# Point mutations in a nanobody against a PRC-barrel domain-containing protein

The target was a PRC-barrel domain-containing protein from the Terrabacteria group, possibly a single domain, with the sequence: MTTTTTTHPDATGPVLRLRPPRPVARTRGSLHILDVRDDLSRISRANGEIVGYVDRIDVAGGPAFRARRFVPAERRFVALPSVWSADDAVDMLRF

The starting binder was a 123-residue nanobody: QLQLVESGGGLVQPGGSLRLSCEASGFIFGITSDGWYRQAPGKQRELVAFIFSPSYTYYADSVKGRFTISRDNAKNTVYLQMNSLRPEDTAIYYCAKYIWDFSSGSSDANVYWGKGTPVTVSS

Predicted starting complex, target first:
Amino acid sequence: MTTTTTTHPDATGPVLRLRPPRPVARTRGSLHILDVRDDLSRISRANGEIVGYVDRIDVAGGPAFRARRFVPAERRFVALPSVWSADDAVDMLRF
Amino acid sequence: QLQLVESGGGLVQPGGSLRLSCEASGFIFGITSDGWYRQAPGKQRELVAFIFSPSYTYYADSVKGRFTISRDNAKNTVYLQMNSLRPEDTAIYYCAKYIWDFSSGSSDANVYWGKGTPVTVSS
Repeated sequence: MTTTTTTHPDATGPVLRLRPPRPVARTRGSLHILDVRDDLSRISRANGEIVGYVDRIDVAGGPAFRARRFVPAERRFVALPSVWSADDAVDMLRF
Repeated sequence: QLQLVESGGGLVQPGGSLRLSCEASGFIFGITSDGWYRQAPGKQRELVAFIFSPSYTYYADSVKGRFTISRDNAKNTVYLQMNSLRPEDTAIYYCAKYIWDFSSGSSDANVYWGKGTPVTVSS
């Protein structure tokens, strides 16, 4: 049986059961990546310690990605060099 | 006034090695880090290697295992050892120094660039 709309007009409509999309979680090496927005990921260690963030920044030539690392001694974030891939930006937080 | 001078570029055959140097002169204060970028004709400038501390280094996937960044603080010099060079490594290589001055309240670095040193990998 073939239907042209595999999505039925659902009796429970999306609004009634819709939960906000959960942030996407994944890993790269020992780091855990949580995509909290389209343009922002939170980066943590396995134990939950937040080590930094990765921003997506729209620039000429396409999206760039910038890691911000927490520097505990200064109690500050430092913005690291932008790169052309989100995974490369995450790799800059691997310490 | 901080100035960065690269050296060590040139023409080399595939599989060869080069060592780039970037000597900084002038006053430096605050937390600093160093990077090497490259830009081939018609391409965007890309980060190749970055060093925040001896234990904090980054390499682009295309150069991992072949390139090594290091820093000699006594000489205010950062190095890029490039081994097993390939034609696709052909580019102008730039050093950059990132300096964070937290008095501004900003997470942004002041970034200082060298003039660039050309590297050509060709038979």

The site comprised a target strand bearing Arg76 to Ala79, the following loop with Leu80 and Pro81, and a helix bearing Asp88 and Met92, with Arg69, Arg94 and Phe95 alongside. The binder's CDR3 lay along the strand, while CDR2 faced the loop and helix. All structures and outcomes came from computation rather than experiment. Numbering is sequential along each chain and follows no antibody scheme.

## Round 1: Tyr56→Ser

Tyr56→Ser, in CDR2, enhanced predicted binding and was kept. Tyrosine had rested against target Arg69 and Phe95; serine still touched Phe95 and hydrogen-bonded to Arg69 and the Arg94 backbone. Binder Phe52 now reached target Arg69, Val78 and Leu80, although some framework contacts lapsed. The smaller residue probably let the neighbouring ring settle.

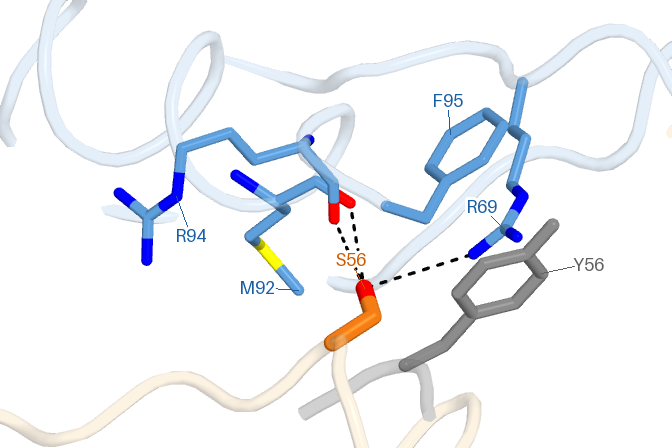
Tyr56→Ser beside target Arg69, Met92, Arg94 and Phe95, with the old side chain gray, the new one orange and target residues blue. These views use one predicted model apiece and draw its polar contacts as dashes; the discussion ignores those that don't recur across predictions.

## Round 2: Ser107→Glu

Following Ser107→Glu in CDR3, the complex was predicted to be far less stable. Serine had lain against target Phe77 and Val78, sharing a backbone hydrogen bond with Ala79. The variant could not be placed reliably, leaving the cause unclear, and serine stayed.

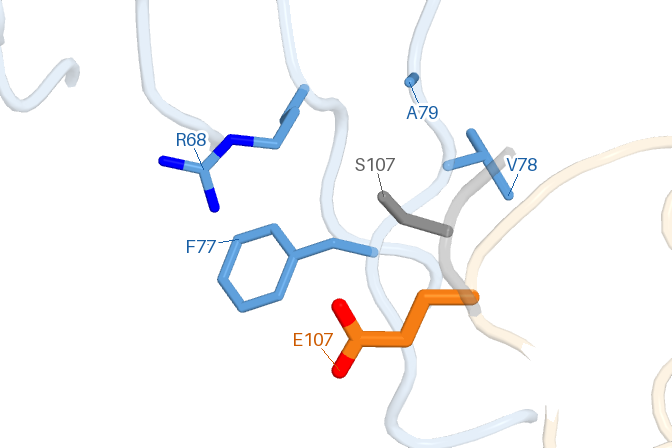
Ser107→Glu, laid onto the earlier design's pose, with target Arg68, Phe77, Val78 and Ala79.

## Round 3: Tyr58→Ile

With Tyr58→Ile in CDR2, modelled binding deteriorated sharply relative to the best design so far. Tyrosine had spanned target Val83, Asp88 and Met92, whereas isoleucine reached only Met92, and binder Ser56 lost its bond to target Arg94. The shorter, branched chain apparently could not bridge loop and helix, and it was discarded.

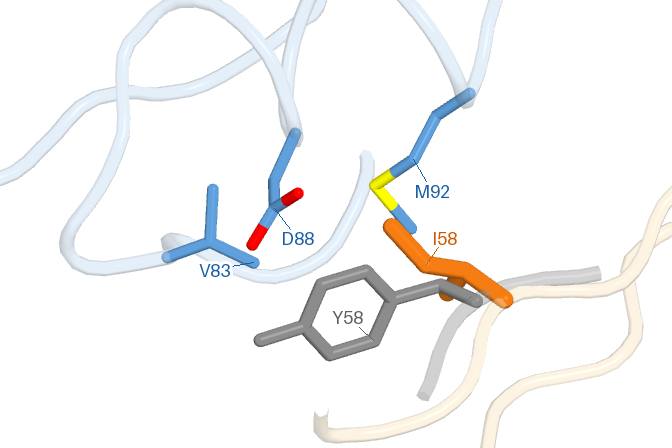
Tyr58→Ile with target Val83, Asp88 and Met92.

## Round 4: Ser107→Tyr

Ser107→Tyr was examined next, and it greatly diminished predicted binding. No dependable pose emerged to compare with serine's fit along the target strand. A bulky ring may be hard to accommodate where two backbones pair, though this is conjecture. Serine was retained.

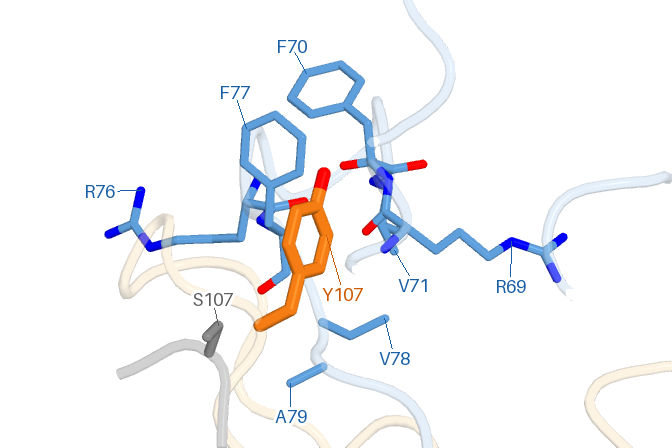
Ser107→Tyr, laid onto the earlier design's pose, with target Arg69 to Val71 and Arg76 to Ala79.

## Round 5: Thr57→Ile

After Thr57→Ile in CDR2, the modelled complex was more stable, and the mutation was carried forward. Threonine had made no lasting contact, and the more hydrophobic isoleucine only grazed target Arg94, whose backbone lost its bond to binder Ser56. These contacts did not explain the gain.

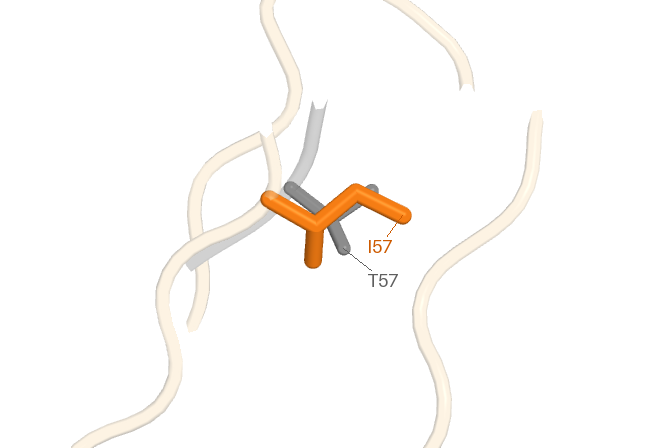
Close-up of Thr57→Ile.

## Round 6: Trp100→Ile

With Trp100→Ile in CDR3, computed binding fell far below that of the best design so far. Tryptophan had covered target Val78 and Leu80, and the rejected variant had no trustworthy pose. Isoleucine is also hydrophobic, so the breadth of the indole probably mattered.

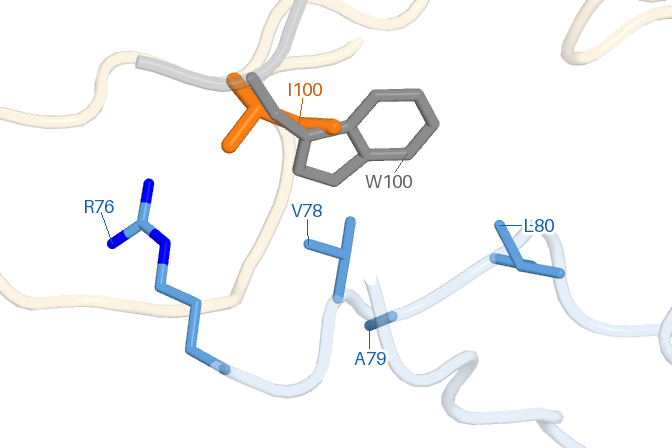
Trp100→Ile with target Arg76, Val78, Ala79 and Leu80.

## Round 7: Tyr98→Leu

Tyr98→Leu, in CDR3, severely weakened predicted binding and was dropped. Both residues touched target Pro81, but aromatic rings stack particularly well on proline, which may explain the difference. Binder Ser56 and Lys64 also lost polar links to target Met92 and Asp88, respectively, while binder Asp108 gained a salt bridge with target Arg66.

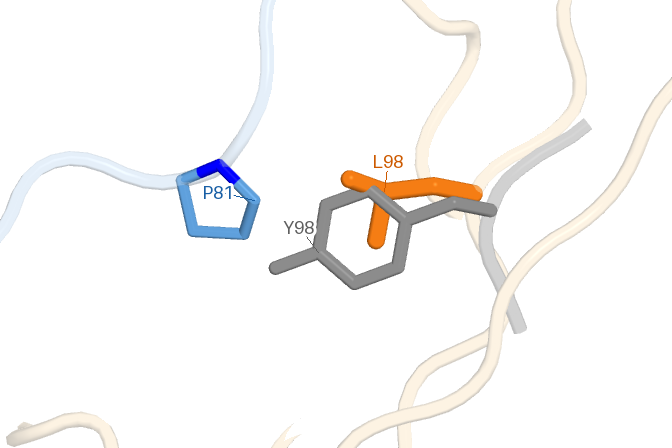
Tyr98→Leu with target Pro81.

## Round 8: Ile57→Gln

Following Ile57→Gln, the modelled complex was about equally stable. Glutamine merely brushed target Asp91 and Arg94, much as isoleucine had brushed Arg94, and the backbone of binder Phe102 lost its bond to target Arg76. This peripheral position seemed to accept either polarity, and isoleucine remained.

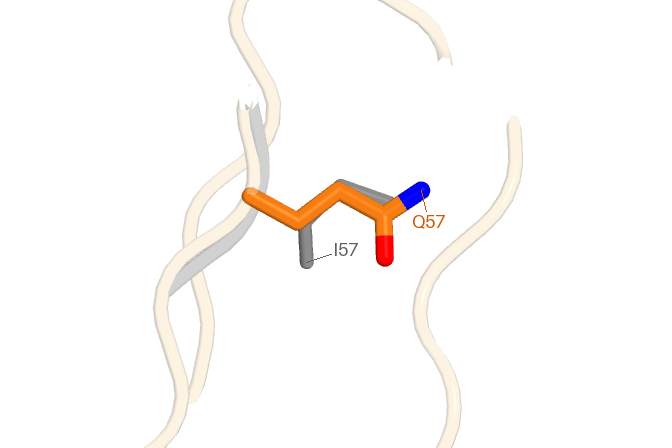
Close-up of Ile57→Gln.

## Round 9: Ser56→Trp

For Ser56→Trp, predicted binding deteriorated relative to the best design so far. Tryptophan gave up serine's hydrogen bond to target Arg69, but lay against Arg69, Leu80 and Phe95 and bonded to the backbones of Met92 and Arg94. Meanwhile, binder Phe52 lost the contacts it had gained in round 1. Like tyrosine, tryptophan appeared to compete with that neighbour, so serine stayed.

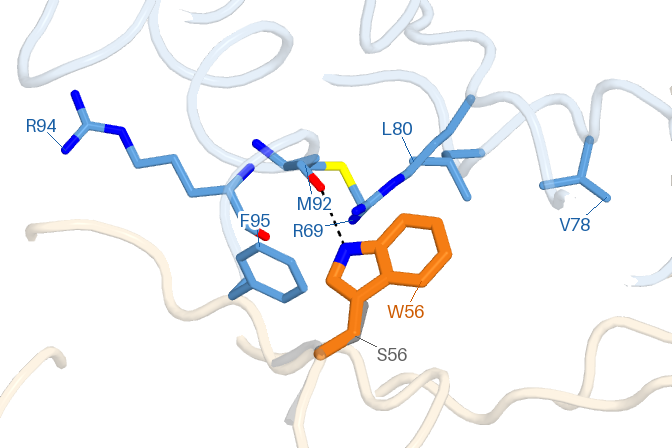
Ser56→Trp, with the old binder laid onto the new pose, near target Arg69, Leu80, Met92, Arg94 and Phe95.

## Round 10: Ser33→Gly

Ser33→Gly, in CDR1, enhanced computed binding and was adopted. Neither residue touched the target consistently. Binder Ser55 gained a hydrogen bond to the target's Arg94 backbone, while binder Phe50, Ser56 and Phe102 lost contacts. Glycine may have eased the arrangement of the loops, but the contacts gave no clear explanation.

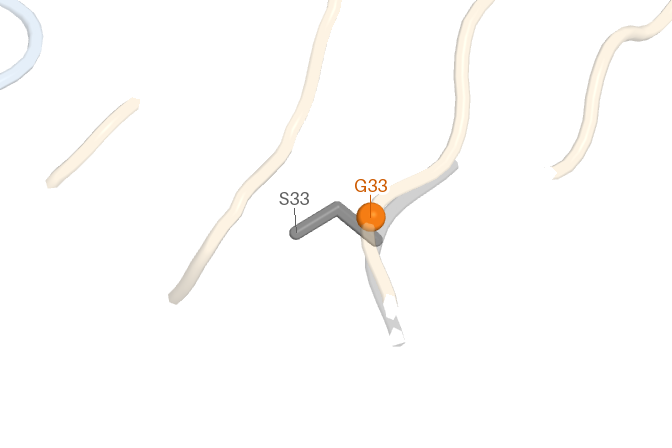
Close-up of Ser33→Gly.

## Round 11: Phe50→Met

After Phe50→Met in CDR2, the predicted complex was much less stable. Methionine preserved the contact with target Pro81 and added Met92, but binder Ser107 lost its packing against target Phe77 and Val78. A flexible chain may have supported the interface less well than a rigid ring, and phenylalanine was kept.

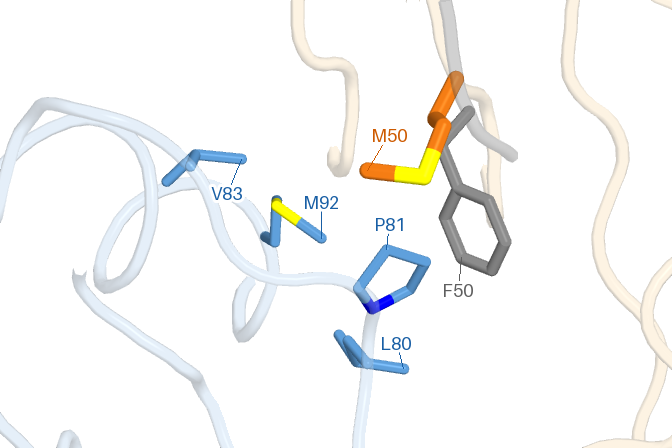
Phe50→Met with target Leu80, Pro81, Val83 and Met92.

## Round 12: Ser107→Glu

When Ser107→Glu was applied to the best design so far, predicted binding persisted essentially unchanged. Glutamate kept the backbone bond to target Ala79 and the contact with Phe77, lost Val78, and formed a salt bridge with Arg68. It was not adopted. The contrast with round 2 suggested a dependence on background, which now included Ser33→Gly/Thr57→Ile, though neither mutation could be singled out.

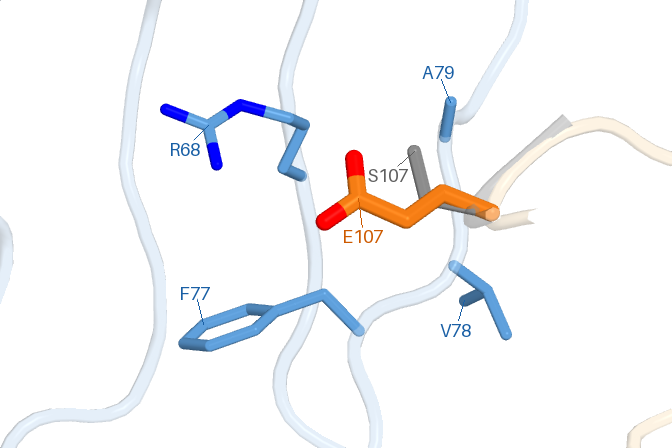
Ser107→Glu with target Arg68, Phe77, Val78 and Ala79.

## Round 13: Phe52→Ile

Phe52→Ile, in CDR2, greatly diminished modelled binding and was rejected. Phenylalanine had sat against target Arg69, Val78 and Leu80; isoleucine scarcely reached Arg69 and Leu80. The pose shifted, bringing the framework onto target Val83 and Trp84 while binder Ser55 and Ser56 lost hydrogen bonds. The ring therefore seemed to anchor CDR2.

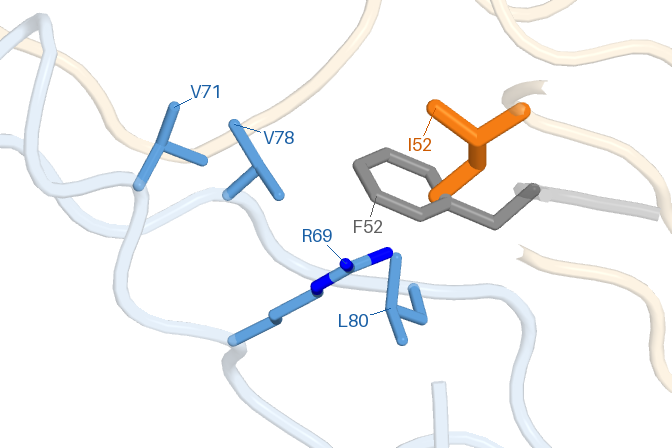
Phe52→Ile with target Arg69, Val71, Val78 and Leu80.

## Round 14: Phe102→Leu

Following Phe102→Leu in CDR3, the computed complex was about as stable as before. Phenylalanine had touched target Glu74, Arg76 and Val78, and leucine kept only Glu74. New hydrogen bonds from the backbones of binder Asp101, Ser104 and Ser106 to target Arg76 may have compensated. Phenylalanine stayed.

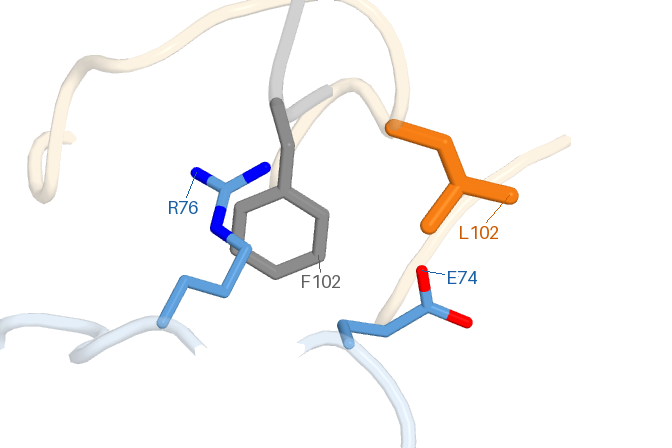
Phe102→Leu, with the old binder laid onto the new pose, near target Glu74 and Arg76.

## Round 15: Trp100→Tyr

With Trp100→Tyr, predicted binding deteriorated steeply against the best design so far. Tyrosine still met target Val78 and Ala79, even bonding to the Ala79 backbone, but neither it nor binder Phe52 now covered target Leu80. Binder Ser55 also lost contacts with target Arg94 and Phe95. The full indole again appeared necessary and was retained.

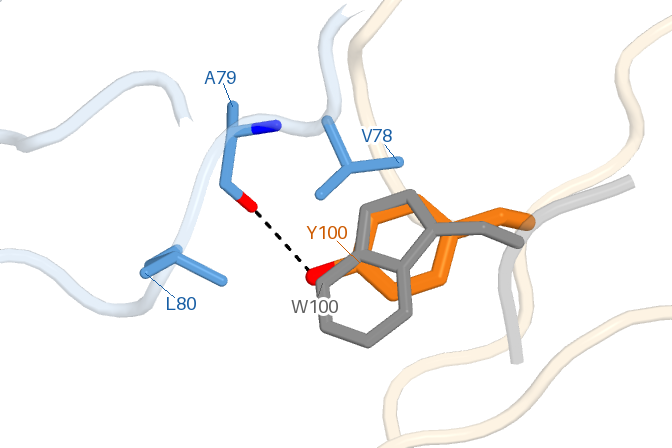
Trp100→Tyr with target Val78, Ala79 and Leu80.

## Round 16: Tyr59→Arg

Tyr59→Arg, in CDR2, left modelled binding largely unaffected and was not kept. Neither residue engaged the target steadily, which probably explains the tolerance. Nearby, binder Ile57 gained contacts with target Leu80 and Met92, while binder Phe52 and Ser55 lost some of theirs.

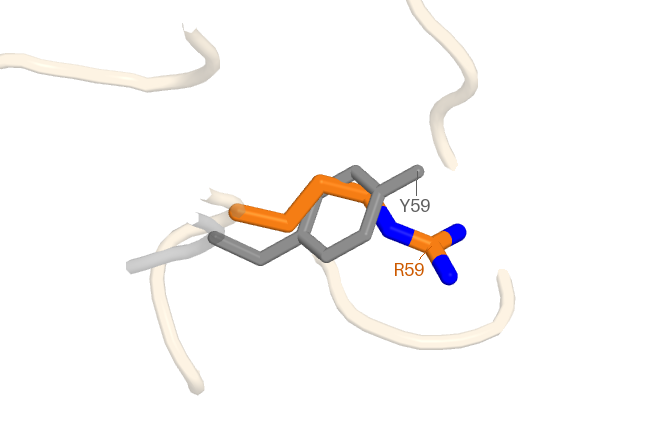
Close-up of Tyr59→Arg.

## Ser33→Gly/Tyr56→Ser/Thr57→Ile

The best design overall carried Ser33→Gly/Tyr56→Ser/Thr57→Ile and was predicted to bind far better than the start. Its sequence was: QLQLVESGGGLVQPGGSLRLSCEASGFIFGITGDGWYRQAPGKQRELVAFIFSPSSIYYADSVKGRFTISRDNAKNTVYLQMNSLRPEDTAIYYCAKYIWDFSSGSSDANVYWGKGTPVTVSS

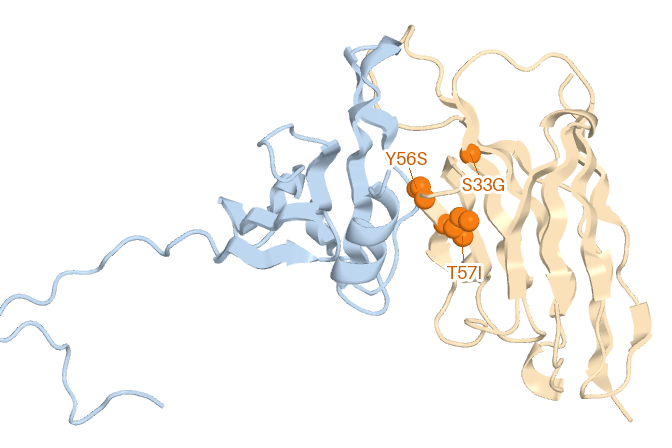
The whole final complex, with the target pale blue, the binder pale orange and side chains differing from the start as orange spheres.

The predictions favored a binder that laid aromatic rings over the target's largely hydrophobic surface. Binder Phe50 and Tyr98 met target Pro81, binder Phe52 and Trp100 shared target Val78 and Leu80, and binder Tyr58 spanned target Val83, Asp88 and Met92. Every aliphatic replacement tried at these positions was strongly disfavored, as was tyrosine at 100.

Around this core, the predictions favored small binder residues: glycine at 33, and serine at 56, where large rings seemed to displace Phe52. Isoleucine or glutamine suited position 57. Position 107 paired with the target's Ala79 backbone, and serine was its safest occupant, since glutamate was tolerated only in the later background and tyrosine fared badly in its one test. Leucine at 102 and arginine at 59 were accepted without benefit. The main changes to avoid, on this modelled evidence, were shrinking the core rings and crowding them with bulky neighbours.